Substitutions in a nanobody against an Imm33 domain protein

The target was the immunity protein Imm33 domain-containing protein from the Terrabacteria group.

Target sequence: MTGSEIKRLISSNEGCIATDRITVDGCKVGFMYREEPYQNGNPDSGWRFMAGDEDDEYMNNAANHSVYQVNTICNYDSEIIPLLNSEPGIAYIRDENGRFIRDEEWETPKD

Starting nanobody, numbered sequentially along the chain: EVQLLESGGGEVQPGGSLRLSCAASGFTIGDYHMSWYRQAPGKQREWVSTIFVFGDTFYAESVKGRFTISRDNAKNTLYLQMSSLRAEDTAVYYCARDDGSWDERPRKENVDVWGQGTLVTVKP

All structures and binding effects described here were computed rather than measured.

Trial 1. Y59L replaced a tyrosine in the binder's CDR2 loop that only grazed target N60. Relative to the baseline, here the starting design, the substitution seemed to leave predicted complex formation about the same. Leucine made similarly slight contact, and a hydrogen bond from binder K64 to target N60 disappeared at no apparent cost. The aromatic ring probably added little to the interface, and the baseline stayed as it was.

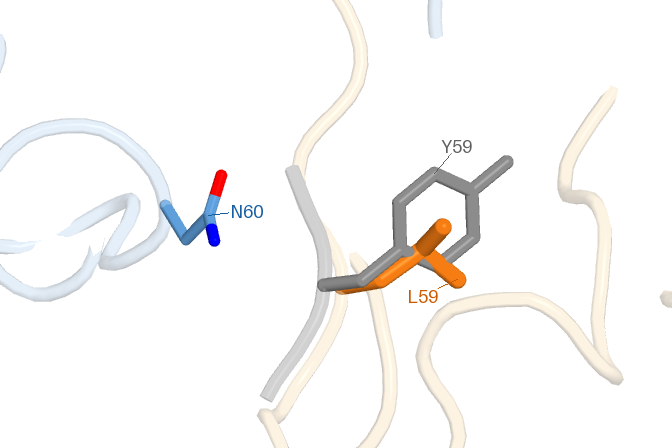
Y59L beside target N60, with the old side chain in gray, the new one in orange and the target in blue. Here and below, any dashes link polar atoms that lie close in one sampled model; only those that persist from model to model count as bonds in the text.

Trial 2. Y59A cut the same tyrosine, at the edge of target N60, back to a methyl group. This variant was predicted to bind about as tightly as the baseline and was not kept. Alanine still brushed N60, while binder K108 lost its salt bridge to target D20. Together with the leucine result, this suggested that side-chain size mattered little at position 59.

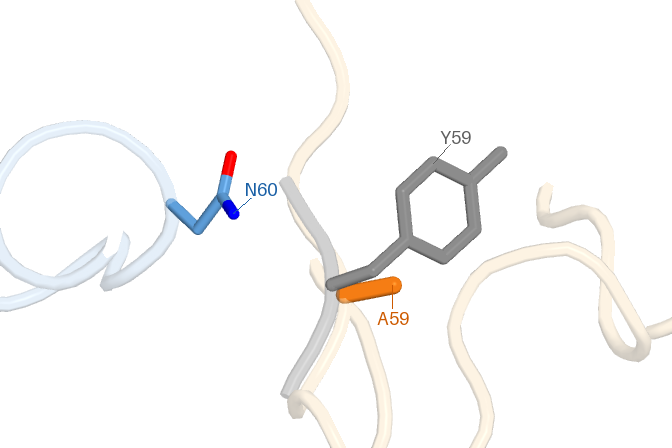
Y59A shown with target N60.

Trial 3. F54M changed a CDR2 phenylalanine that nestled against target G15, C16, I17, P43, D44, R48 and V67. The variant lost predicted affinity, so F54 stayed. The binder could no longer be placed reliably on the target, leaving its new contacts unknown. Methionine is hydrophobic too, but its flexible chain probably could not fill this site the way a flat, rigid ring did.

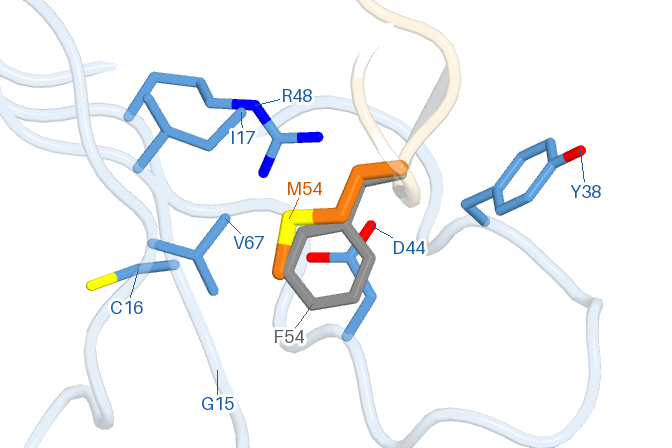
F54M among target G15, C16, I17, D44, R48 and V67.

Trial 4. G30S+V53I altered one residue in CDR1 and one in CDR2, each of which had a backbone hydrogen bond with target N40. The pair was predicted to make a better binder and became the new baseline. S30 formed a backbone hydrogen bond with target N42, while I53 kept the bond to N40 and also rested against target V67. Binder F54 gained contact with N42 as well. Isoleucine's extra carbon may have helped it reach the hydrophobic valine, but the substitutions came together, so neither could be credited alone.

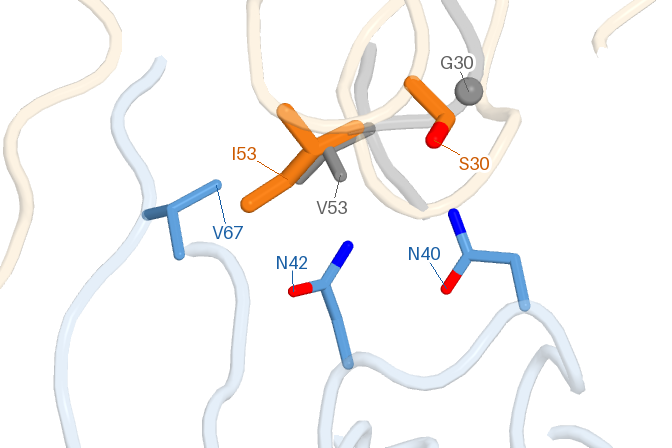
G30S+V53I with target N40, N42 and V67.

Trial 5. F54W put a larger ring in place of the phenylalanine, which now lay against target G15, C16, I17, N42, P43, D44 and V67. In predicted binding, the variant was far inferior to the baseline and was set aside. No dependable arrangement of the complex emerged. Since methionine had also fared worse, the site appeared to need a particular size and shape, and tryptophan's double ring may simply have been too big.

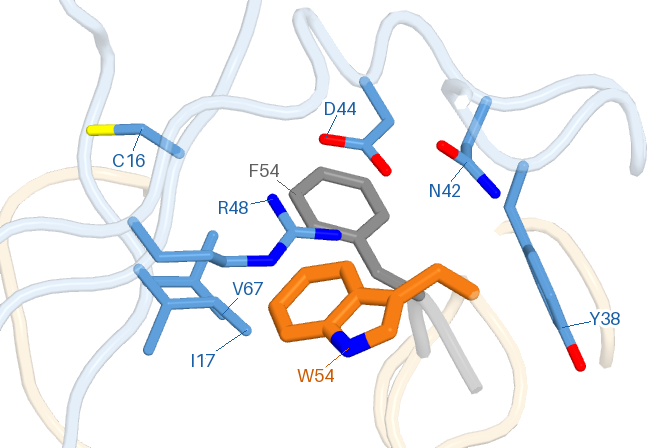
F54W among target C16, I17, N42, D44, R48 and V67.

Trial 6. R107T removed a positive charge from CDR3, at a position with no lasting contact with the target. In the prediction, the binder held the target about as firmly as before. Threonine found no steady partner either, although the neighboring binder residue K108 gained hydrogen bonds to target S66 and the backbone of target H65. Those bonds brought no clear benefit, and position 107 seemed peripheral. The baseline kept its arginine.

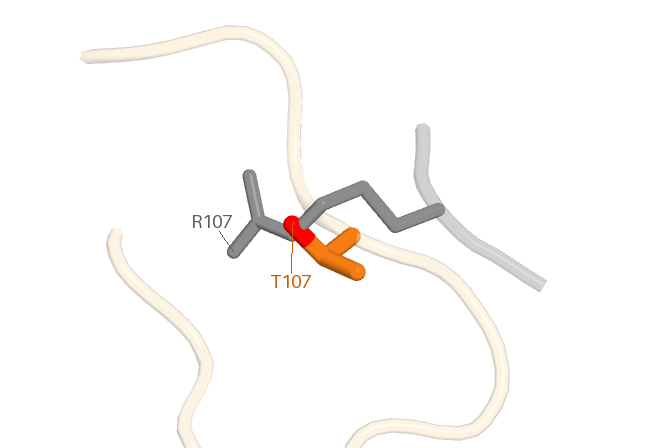
R107T in the binder, with no target residue near enough to draw.

Trial 7. W102P exchanged a bulky CDR3 tryptophan, spread across target G15, P43, V67, Y68 and Q69, for a compact proline. Modelled complex formation appeared largely unaffected, and the baseline did not change. Proline retained only the contacts with V67 and Y68. Elsewhere, binder I53 settled against target N42 and binder R71 formed a hydrogen bond with target Y38. These gains may have offset the loss, or the tryptophan may have contributed less than its broad footprint implied.

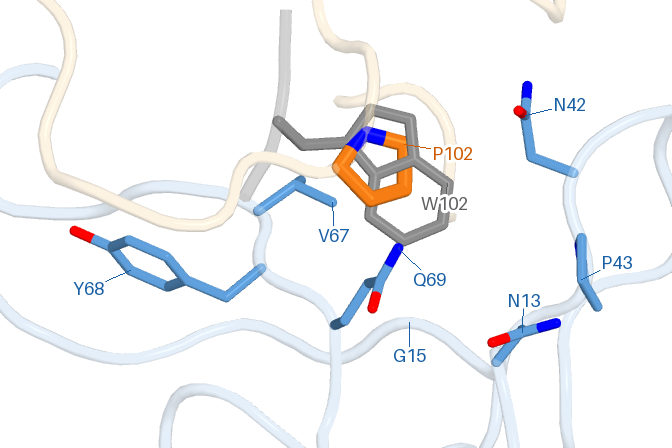
W102P with target G15, P43, V67, Y68 and Q69.

Trial 8. F58R introduced a charge where a CDR2 phenylalanine leaned on target N60, A62 and H65. The variant was predicted to bind much less tightly than the baseline and was dropped. Its position on the target was too uncertain for contacts to be read. The ring had probably given this patch a flat, nonpolar cover that a flexible, strongly hydrated arginine could not supply.

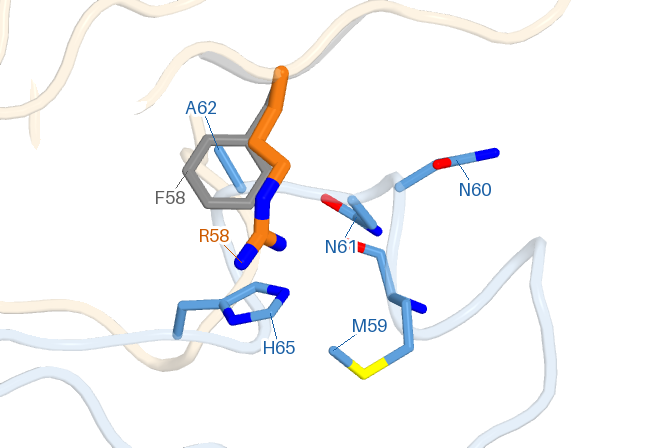
F58R, overlaid on the earlier design's pose, with target M59, N60, N61, A62 and H65.

Trial 9. I53R+D103N changed two loops at once. In CDR2, I53 touched target V67 and shared a backbone hydrogen bond with N40, while in CDR3, D103 only skimmed target V67, Y68, Q69 and T72. The variant lost a great deal of predicted affinity, and neither substitution was kept. There was no trustworthy bound structure to inspect. A long, charged arginine may have been a poor match for V67, but the loss of the charge at position 103 could also have mattered.

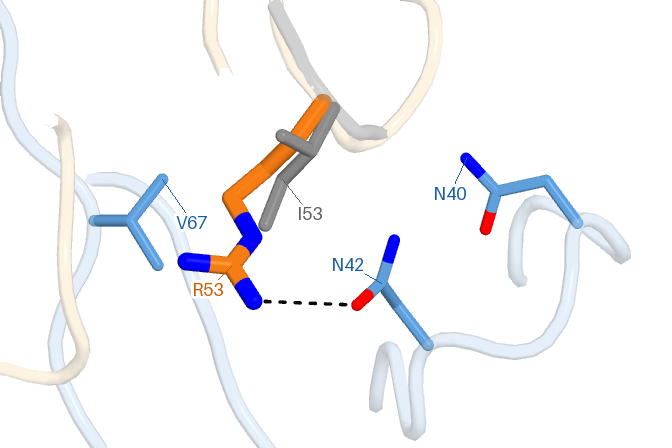
The I53R substitution with target N40, N42 and V67.

Trial 10. K108E reversed the charge of a CDR3 lysine that formed a salt bridge with target D20. Against the baseline, it was predicted to give a better binder, and it was carried forward alongside G30S+V53I. The glutamate had no consistent contact with the target, so the contacts did not explain the gain. The result did suggest that a salt bridge seen in a modelled complex need not be worth preserving.

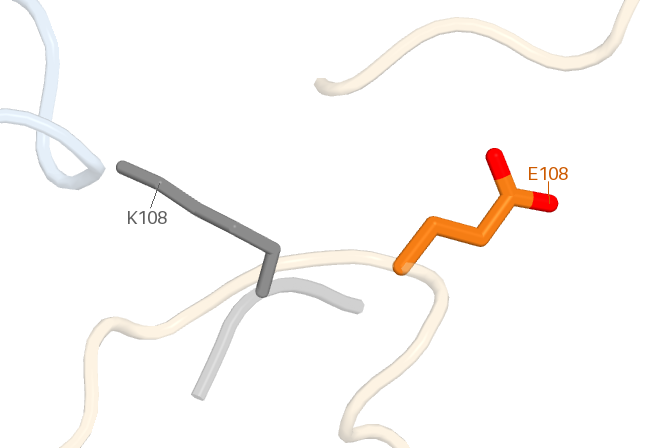
K108E, with the earlier binder overlaid on the variant's pose and no target residue near enough to draw.

Trial 11. D56S replaced a CDR2 aspartate in mixed surroundings: it sat against target I17 and formed a salt bridge with R48, but also lay close to the like charge of target E35. In computed binding, the variant fell far below the baseline, so D56 remained. Serine made only glancing contact with target I17, E35, R48 and D111. Any relief from repulsion by E35 was apparently outweighed by the loss of the salt bridge and the packing.

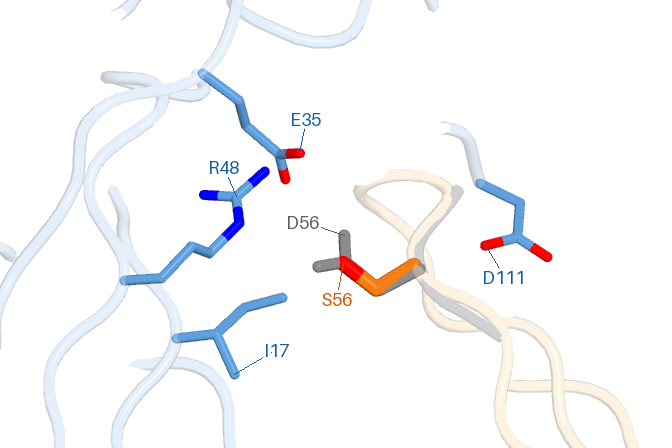
D56S with target I17, E35, R48 and D111.

Trial 12. F52V+F54Q removed two aromatic rings from CDR2. F52 lay across target I17, H65, S66 and V67, and F54 occupied the adjoining site, sharing I17 and V67. With both substitutions, the binder was expected to hold the target far less firmly, and the baseline stood. No convincing placement on the target was found. A smaller valine and a polar glutamine probably stripped away much of the hydrophobic core of the interface, though their separate effects could not be told apart.

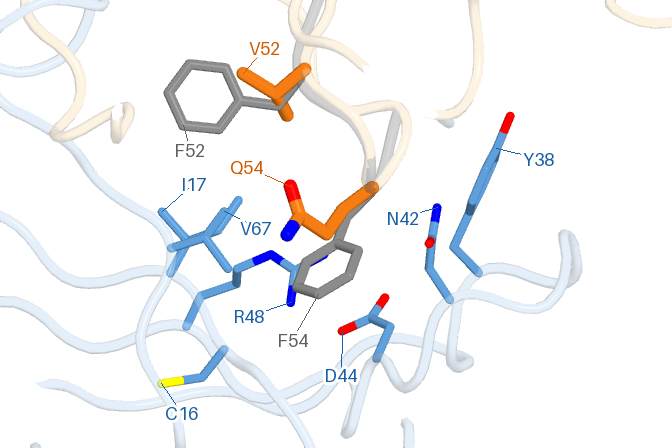
F52V+F54Q, overlaid on the earlier design's pose, with target C16, I17, N42, D44, R48 and V67.

Trial 13. G55E added an acidic side chain at a CDR2 glycine that scarcely reached target Y38. Relative to the baseline, it seemed to favor complex formation in the prediction, and it joined the retained substitutions. The glutamate lay against Y38 and made a hydrogen bond to target N40. It probably put unused space to work, with its methylene groups meeting the tyrosine and its carboxylate accepting a bond from the asparagine.

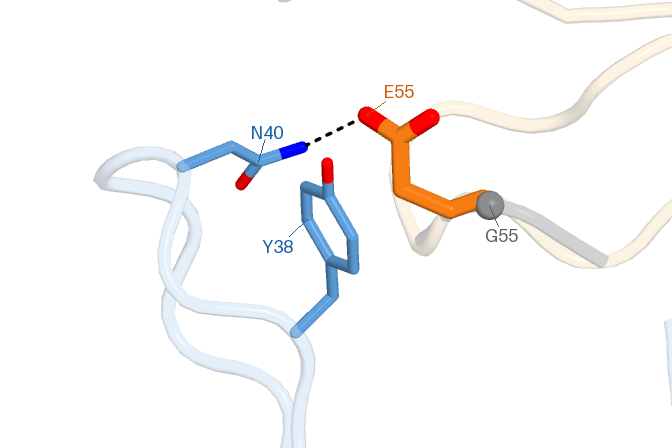
G55E with target Y38 and N40.

Trial 14. I53S placed a small polar residue where the CDR2 isoleucine pressed on target N42 and V67 and had backbone hydrogen bonds with N40 and N42. This variant was computed to bind far less tightly than the baseline and was discarded. Serine merely brushed target Y38 and N42. Its neighbors in the binder suffered too, as F54 lost contact with target P43 and E55 lost its hydrogen bond to N40. The branched hydrophobic side chain may therefore have braced this whole stretch of the loop against the target.

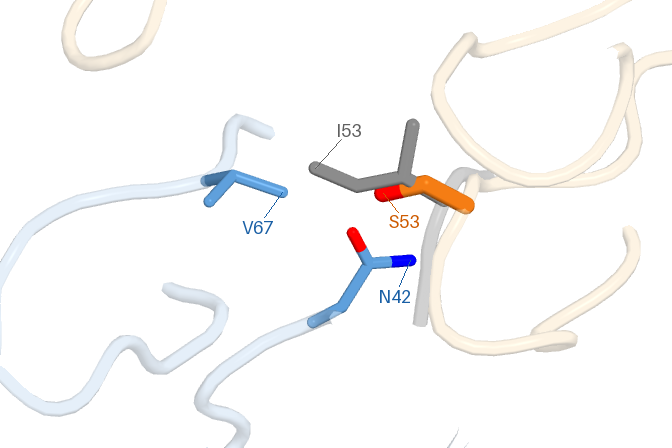
I53S with target N42 and V67.

Trial 15. D56W swapped the aspartate that touched target I17 and paired with R48, close to E35, for a large neutral ring system. It was predicted to leave a much poorer binder and was not adopted. The complex was too uncertain to show what the tryptophan touched. With both a small and a large neutral replacement faring badly, the missing negative charge opposite R48 was the likeliest common cause, perhaps compounded here by crowding.

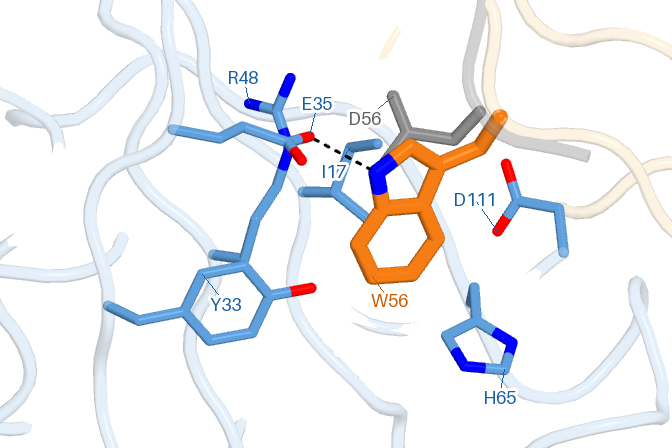
D56W with target I17, Y33, E35, R48, H65 and D111.

Trial 16. D103I put a hydrophobic residue in place of a CDR3 aspartate that made only faint contact with target V67 and Y68. In terms of predicted binding, the variant was far inferior to the baseline, so D103 was retained. Isoleucine touched the same residues just as lightly, while binder F58 lost its packing against target N60 and binder E61 lost its hydrogen bond to that residue. The local contacts did not account for so large a drop. One possibility is that the aspartate helped shape CDR3 and thereby influenced how the whole binder sat.

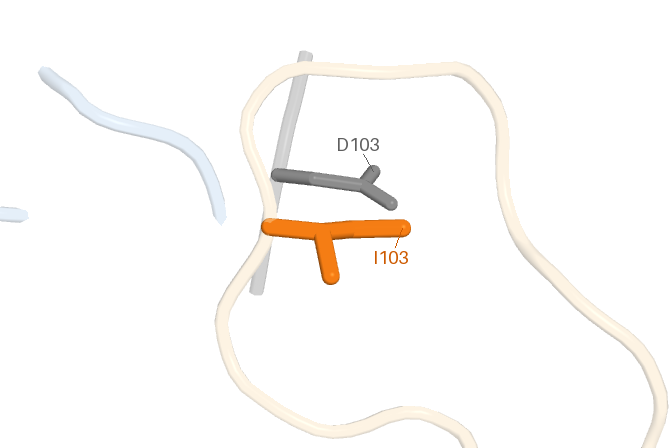
D103I in the binder, with no target residue near enough to draw.

The best design overall came from trial 13. It carried G30S+V53I+G55E+K108E and was predicted to bind far better than the starting nanobody, with a confidently modelled interface.

Final sequence: EVQLLESGGGEVQPGGSLRLSCAASGFTISDYHMSWYRQAPGKQREWVSTIFIFEDTFYAESVKGRFTISRDNAKNTLYLQMSSLRAEDTAVYYCARDDGSWDERPREENVDVWGQGTLVTVKP

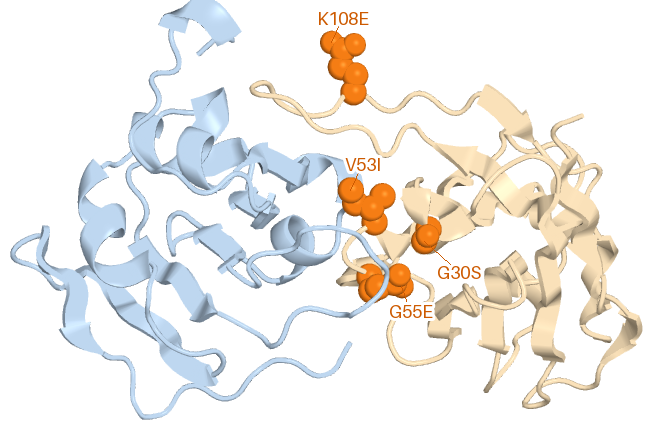
The whole final complex, with the target in pale blue, the binder in pale orange and the side chains that differ from the start as orange spheres.

Against this target, the predictions favored an interface built around the binder's CDR2. Phenylalanines at 52 and 54 covered the hydrophobic patch at target I17 and V67, and another at 58 covered target N60, A62 and H65. Position 53 suited a branched hydrophobic residue, with isoleucine favored in combination with serine at 30. Two acidic side chains completed the loop: a glutamate at 55 reaching target Y38 and N40, and an aspartate at 56 paired with target R48.

Elsewhere in the binder, contacts were a weaker guide. The predictions preferred glutamate to a salt-bridging lysine at 108 and favored keeping aspartate at 103 despite its slight contact, while positions 59, 102 and 107 tolerated the substitutions tried. They argued against changing the size or shape of F54, putting arginine at 58, making 53 small and polar, removing the charge at 56, or placing a hydrophobic side chain such as isoleucine at 103.